# Mutating a nanobody against an ankyrin repeat protein

The target was an ankyrin repeat domain-containing protein from Gammaproteobacteria.

Target sequence: MMNDEIEHNYQFERLLTAVLDEPEKVPAIVSEDRSILEERNCCDETALHWLAIENQLEGIALLRGLGAKISPWAIAHAIEAGSLDAVALMLELGGEPELEVCKKYLENRFWKLTKNQKRLVRSYFKQYGYEI

Starting nanobody, numbered sequentially like the target: EVQLVESGGGLVQPGGSLRLSCAASGGTSRFNRMGWFRQAPGKEREFVAAILMNSGNTAYADSVKGRFTISADNSKNTAYLQMNSLKPEDTAVYYCAKLPSDDSWDWGQGTLVTVSS

Modelled complex:
């Protein structure tokens, strides 16, 4: 179990570091073993999920273009973190939100969204056929 | 397994300062959200501050805005809480935490801060 966790953490970190520092190498890394796209860190986040929380749009688009999944948690956590450009991008790229979680995080979050930001998030969701 | 260790608590007079540290150990994978919570005797644990480790985006409880500053050192997987202008009401056990995918926060053991003359 510990050895497995160390390996998963290493693979997560290897992919994330490449996305942030050497994005041109990412397609080759993924072609070696596509399962790296879904490796998770100690908080159960994939690299795309981590990038979404941190509002890292180029990384999200890069990984999604290579077949990475957009977790409903990634959308919800991006809302909670105020990473609203990432929310819009993930919806545009076909991410499917978990509505009840997103409603909760829109209202009960640590990073307090302004009234206008909340309105913007609801507008993004409505654009793709969701109501929150 | 990544474990969080708080340090830097102690006894300080009103108006004083303390700096708390929260270091993650037991792994090398990055995570993005760390936060500080506190619990005074007989009260519920309350949010104090949070940070996104990479971007540095911060959030604060209203009761500490302007007095506390959260920061991060990504190279050490460490978050810091600089507490200035401390008041007796800040007396509490301070916990750092990382937030996984659900509401189950993973807490450290806590560090006691006592503000008293």
């Amino acid at each position: 179990m510990m050895n497995d966790e160390i390996e998963h953490n290493y693979q997560f970190e290897r992919l994330l570091t490449a996305v942030l520092d050497e994005p041109e190498k990412v397609p080759a890394i993924v072609s070696e073993d596509r399962s790296i796209l879904e490796e998770r860190n100690c908080c159960d986040e994939t690299a795309l999920h981590w990038l979404a929380i941190e509002n890292q749009l180029e990384g999200i688009a890069l990984l999604r273009g290579l077949g990475a999944k957009i977790s409903p948690w990634a959308i919800a956590h991006a809302i909670e973190a105020g990473s609203l450009d990432a929310v819009a991008l993930m919806l545009e790229l076909g991410g499917e939100p978990e509505l009840e979680v997103c409603k909760k995080y829109l209202e009960n979050r640590f990073w307090k969204l302004t009234k206008n930001q909340k309105r913007l998030v609801r507008s993004y969701f409505k654009q793709y056929g969701y109501e929150i | 397994e990544v474990q969080l260790v708080e340090s830097g608590g102690g006894l300080v007079q009103p108006g004083g300062s303390l700096r708390l540290s929260c270091a993650a150990s037991g792994g090398t994978s990055r995570f993005n959200r760390m936060g500080w919570f506190r619990q005074a005797p007989g009260k519920e644990r309350e949010f104090v501050a949070a940070i996104l480790m990479n971007s540095g985006n911060t959030a604060y409880a209203d009761s500490v805005k302007g007095r506390f500053t959260i920061s991060a050192d990504n190279s050490k997987n460490t978050a810091y809480l600089q507490m200035n202008s401390l008041k007796p009401e800040d007396t509490a056990v301070y916990y750092c935490a990382k937030l996984p995918s659900d509401d189950s926060w993973d807490w450290g053991q806590g560090t006691l801060v006592t503000v008293s003359s």

All structures and binding effects described here were computed, and none was tested experimentally.

## R30->S, F31->I and N32->Y

With R30->S, F31->I and N32->Y in CDR1, the nanobody was expected to be a much weaker binder. Serine gave up arginine's salt bridge to target E13, and isoleucine kept target C42 but lost C43. Tyrosine left target W50, I53 and E54 for H77 and E80. The starting nanobody remained the working design.

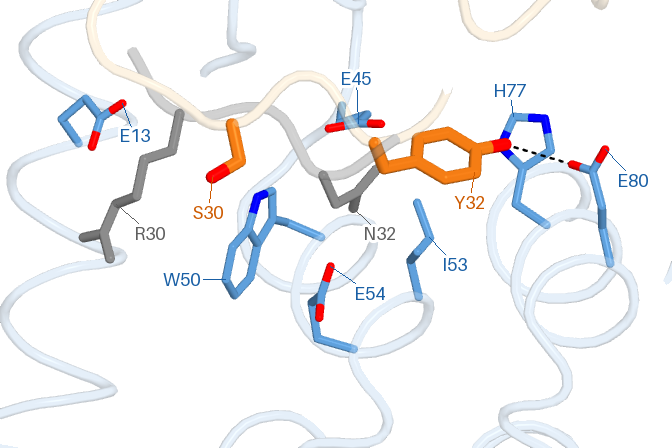
R30->S and N32->Y near target E13, W50 and E80, with old side chains gray, new ones orange and target residues blue. Only one of the repeated predictions is pictured each time, with dashes for its possible hydrogen bonds; the text counts only contacts that most of the models share.

## L52->V and L99->Q

Combining L52->V in CDR2 with L99->Q in CDR3 was expected to give a weaker binder. The shorter valine kept target W111 but traded A81 for E54. Glutamine added a hydrogen bond to target E45, while binder S29 lost packing. Neither mutation was kept.

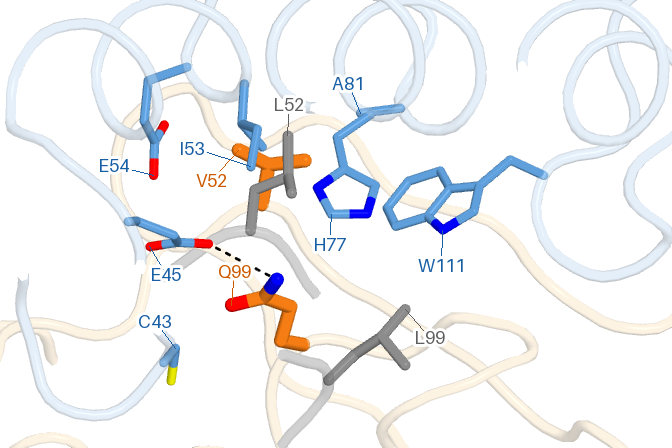
L52->V and L99->Q with target E45, A81 and W111.

## R33->Y, L52->F and S101->R

The variant carrying R33->Y, L52->F and S101->R, one in each CDR, was expected to be a much weaker binder. It could not be placed reliably on the target, so its contacts were unknown. Removing the salt bridge from binder R33 to target E80, or crowding the other two sites, may have contributed.

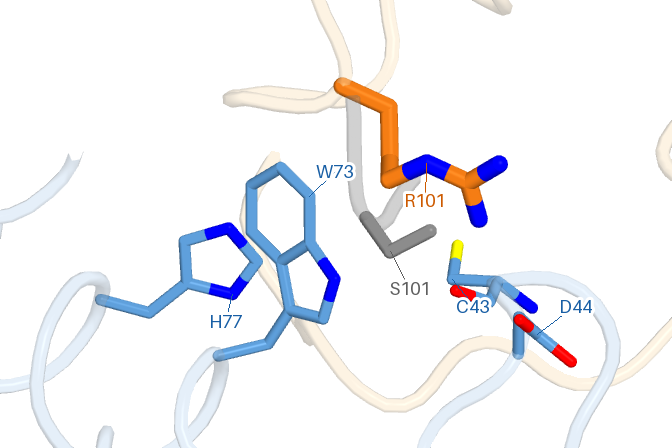
S101->R, laid onto the earlier design's pose, near target C43, W73 and H77.

## R30->S

On its own, R30->S was expected to make a weaker binder. Arginine had paired with target E13, packed against L16 and hydrogen-bonded to T17, whereas serine retained only a backbone hydrogen bond to N41. Binder S29 also lost packing. In this version of CDR1, the long charged side chain apparently helped anchor the loop, and it stayed.

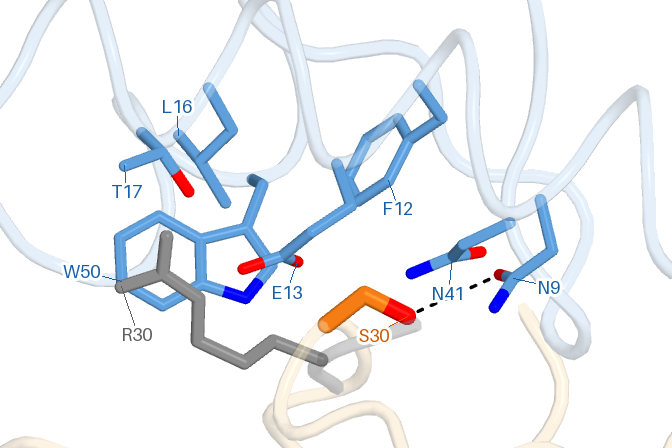
R30->S beside target E13, L16, T17 and N41.

## S29->F, N32->S and S101->A

A much weaker binder was expected from S29->F and N32->S in CDR1 with S101->A in CDR3. Phenylalanine lost serine's hydrogen bonds to target N9 and C42, and the new S32 only grazed target W50. Alanine kept the backbone bond to target H77 and added packing on E45, so the CDR1 losses seemed the likelier cause.

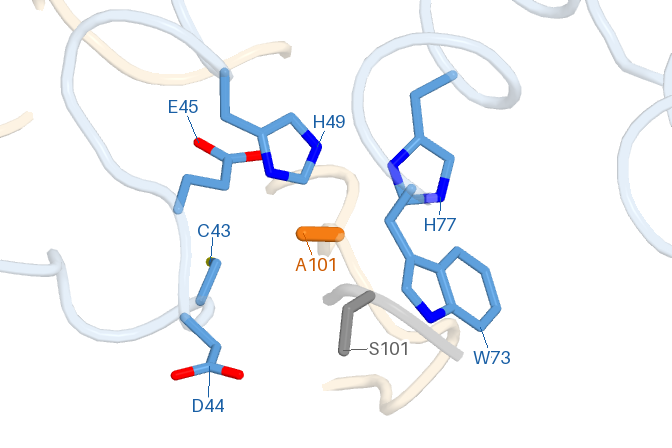
S101->A near target E45, W73 and H77.

## N32->Y, M53->N and N54->R

Together, N32->Y in CDR1 and M53->N and N54->R in CDR2 were expected to produce a weaker binder. Arginine extended to target L20 and Q56, and the new N53 made a backbone hydrogen bond to target E54. However, tyrosine again left the patch around target W50, and the nanobody shifted its position. The working design was unchanged.

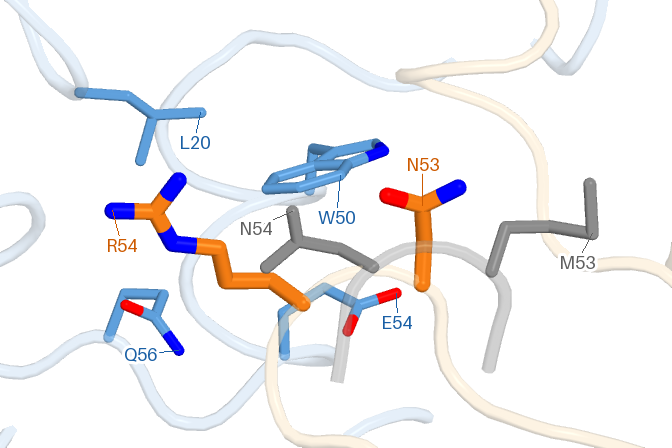
M53->N and N54->R with target L20, W50, E54 and Q56.

## P100->R and S101->V

With P100->R and S101->V in CDR3, the variant was expected to be a stronger binder. Proline had rested against target C43, while arginine hydrogen-bonded to the backbone of C42. Valine formed a backbone-to-backbone bond with target C43 and packed on D44, E45, H49, W73 and H77. Pairing with this target loop plausibly helped, although neither mutation could be credited alone. Both entered the working design.

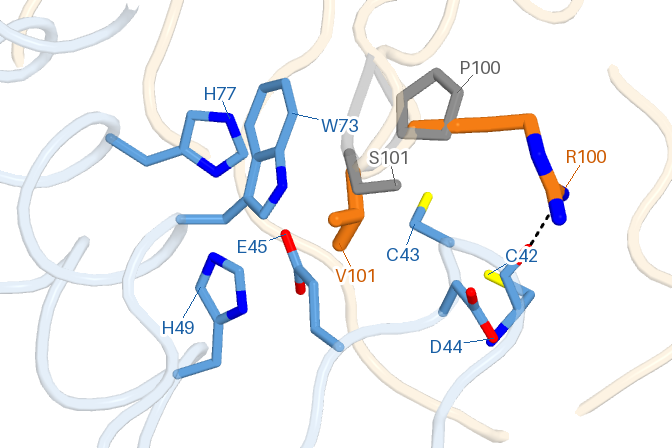
P100->R and S101->V against target C42, C43, D44 and W73.

## R30->Y, R33->E and S55->Q

Introducing R30->Y and R33->E in CDR1 with S55->Q in CDR2 was expected to yield a weaker binder. Tyrosine packed broadly, including on target F12, L16 and L20, and glutamine added a hydrogen bond to target S83. Glutamate, however, replaced the salt bridge to target E80 with a like charge, and that repulsion may have outweighed the gains.

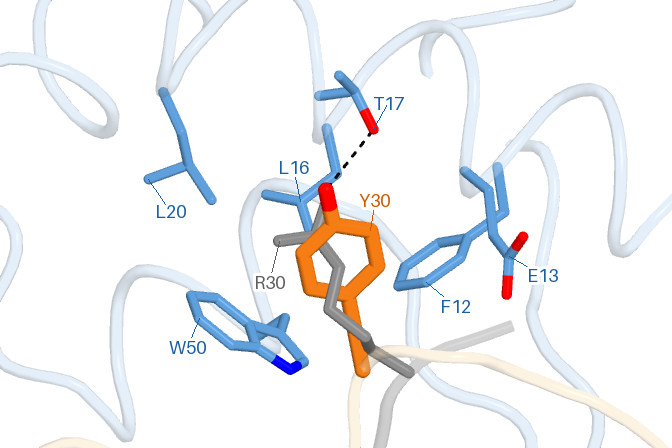
R30->Y among target F12, E13, L16, L20 and W50.

## F31->I, R100->H and D106->S

The variant with F31->I in CDR1 and R100->H and D106->S in CDR3 was expected to be a weaker binder. Isoleucine preserved packing on target C42 and C43, and binder D106 had little contact to lose. Histidine packed on target C43 but lacked arginine's hydrogen bond to the C42 backbone. Binder S29 lost its bond there too, suggesting a looser hold on that loop.

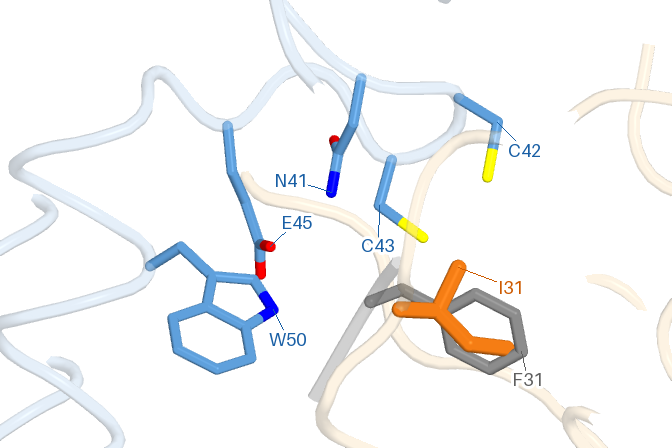
F31->I beside target C42 and C43.

## L52->N and M53->T

L52->N and M53->T in CDR2 were expected to make a much weaker binder. Leucine had packed against target A81 and W111, which polar asparagine hardly reached. Position 53 only brushed target E54 with either side chain, so the lost hydrophobic packing at 52 was the more plausible cause.

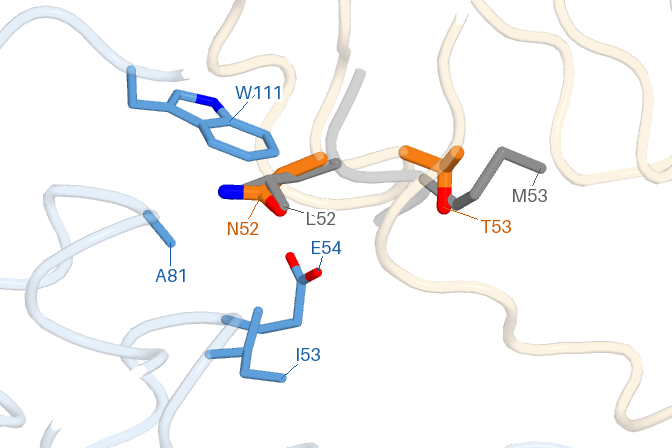
L52->N and M53->T near target E54, A81 and W111.

## N57->W, A59->W and L99->V

Pairing N57->W and A59->W in CDR2 with L99->V in CDR3 was expected to give a much weaker binder. Position 57 lost its hydrogen bonds to target A81 and W111, and position 59 exchanged target F110 for A81. Position 99 stayed marginal. Binder L52 also lost target W111, suggesting that two tryptophans were too bulky here.

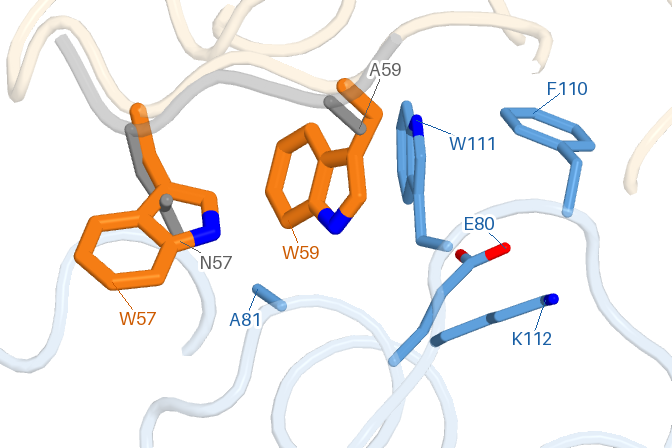
N57->W and A59->W around target A81, F110 and W111.

## R30->S, N32->P and V101->A

A stronger binder was expected from R30->S and N32->P in CDR1 with V101->A in CDR3. This time serine hydrogen-bonded to target E13. Proline kept the packing on target W50, I53 and E54 and added E45, with which binder R33 gained a salt bridge. Alanine packed less widely than valine but retained the backbone bond to target C43.

Because R30->S alone had been unfavorable, its effect probably depended on context, perhaps on proline stiffening CDR1. All three mutations joined the working design.

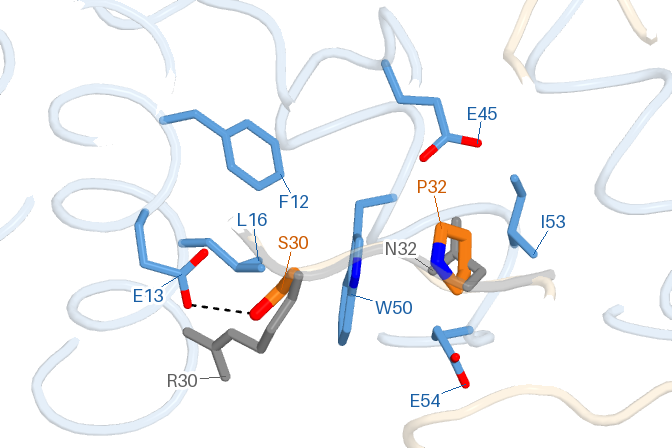
R30->S and N32->P with target E13, E45, W50 and I53.

## I51->F and D103->I

With I51->F in CDR2 and D103->I in CDR3, the nanobody was expected to be a much weaker binder. No dependable binding arrangement emerged. Aspartate had hydrogen-bonded to target H77 and Y105 and paired with R109, which an isoleucine side chain could not do. Binder I51 had scarcely contacted the target, but enlarging it might have disturbed the nanobody itself.

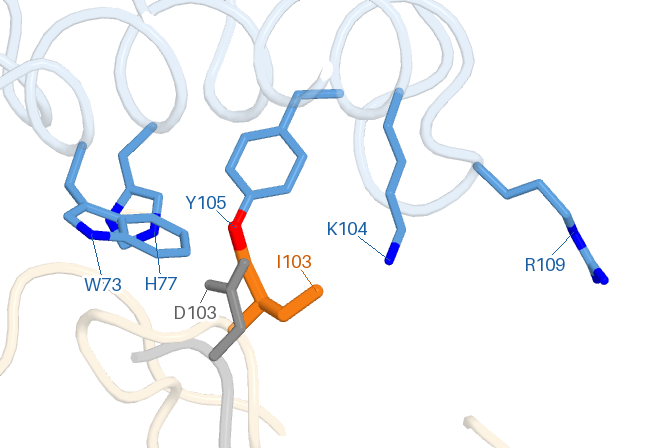
D103->I near target H77, Y105 and R109.

## S29->N, L99->Y and D103->Y

S29->N in CDR1, combined with L99->Y and D103->Y in CDR3, was expected to produce a much weaker binder. Its position on the target was too uncertain to assign contacts. Losing the charge that paired with target R109 was again a possible cause, as were crowding at binder position 99 and disruption of the S29 hydrogen bonds.

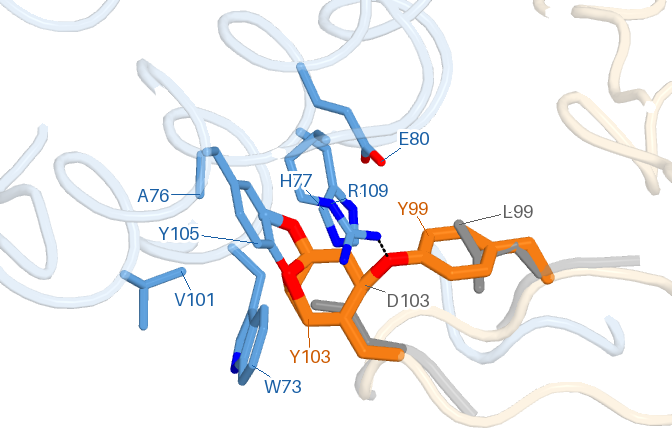
L99->Y and D103->Y near target H77, E80, Y105 and R109.

## R33->N and N57->M

The variant bearing R33->N in CDR1 and N57->M in CDR2 was expected to be a much weaker binder. The short, neutral asparagine lost arginine's salt bridges to target E45 and E80. Methionine packed on target W111 but lost the hydrogen bonds to A81 and W111. Either loss could have mattered, and neither mutation was kept.

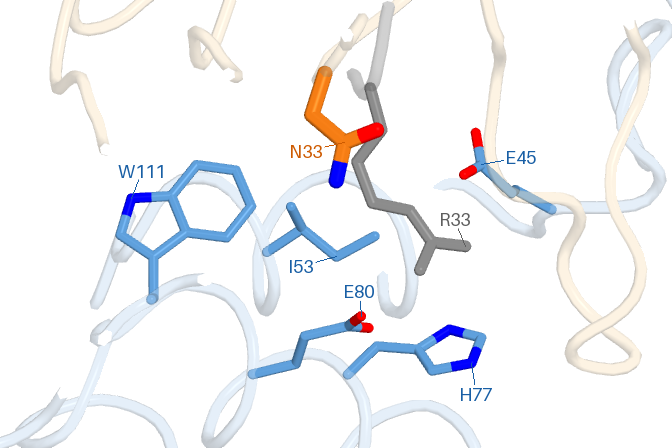
R33->N with target E45, E80 and W111.

## N54->Y

The single CDR2 mutation N54->Y was expected to give a stronger binder. Tyrosine kept asparagine's packing on target W50 and E54 and its backbone bond to E54, while also reaching L20 and Q56. The ring probably helped by covering more of this partly hydrophobic surface. Arginine had reached the same residues earlier, but its companion mutations obscured its effect. Tyrosine entered the working design.

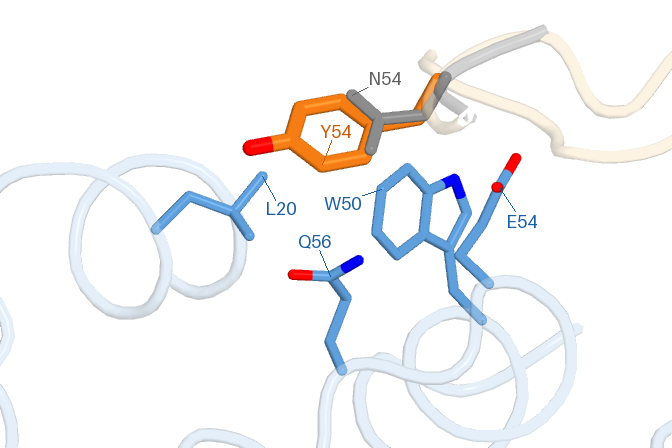
N54->Y against target L20, W50, E54 and Q56.

## F31->Y, Y54->E and T58->Y

A weaker binder was expected from F31->Y in CDR1 with Y54->E and T58->Y in CDR2. Contacts at binder positions 31 and 58 were essentially unchanged. The new glutamate lost target L20 and Q56 and sat beside the target's own acidic E54, plausibly undoing tyrosine's benefit. Binder D62 also lost its salt bridge to target K112.

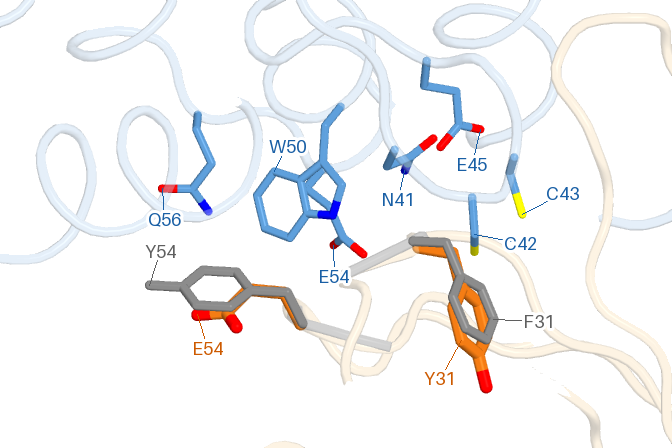
F31->Y and Y54->E near target C42, C43, W50 and E54.

## The final design

The best design was the N54->Y variant, which also carried R30->S, N32->P, P100->R and S101->A relative to the start. It was expected to be a much stronger binder than the starting nanobody, and its interface was modeled with confidence.

Final sequence: EVQLVESGGGLVQPGGSLRLSCAASGGTSSFPRMGWFRQAPGKEREFVAAILMYSGNTAYADSVKGRFTISADNSKNTAYLQMNSLKPEDTAVYYCAKLRADDSWDWGQGTLVTVSS

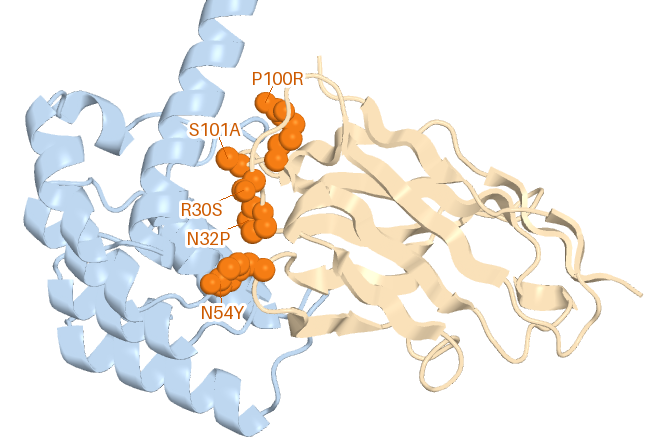
The final complex, with the target pale blue, the binder pale orange and side chains that differ from the start as orange spheres.

## What the predictions favored

The predictions favored complementary charges: binder R33 against target E45 and E80, and binder D103 against target R109. Every variant that replaced either was expected to be a weaker binder, although each carried other mutations too.

Around target C42 and C43, the favored arrangement combined packing by binder F31 with hydrogen bonds from S29, R100 and the backbone of a small residue at 101. The surface around target W50 suited proline at binder position 32 and an aromatic ring at 54, the only gain traced to a single mutation. Serine at 30 was favored only alongside P32 and A101.

Near target A81, F110 and W111, the models favored hydrophobic L52, hydrogen-bonding N57 and compact A59 on the binder, with F37, F47 and W105 also packing on target F110. The changes to avoid, inferred from combined mutations, were acidic side chains facing target E54 or E80, a polar residue at binder position 52, and bulky rings at 29, 32, 57 or 59.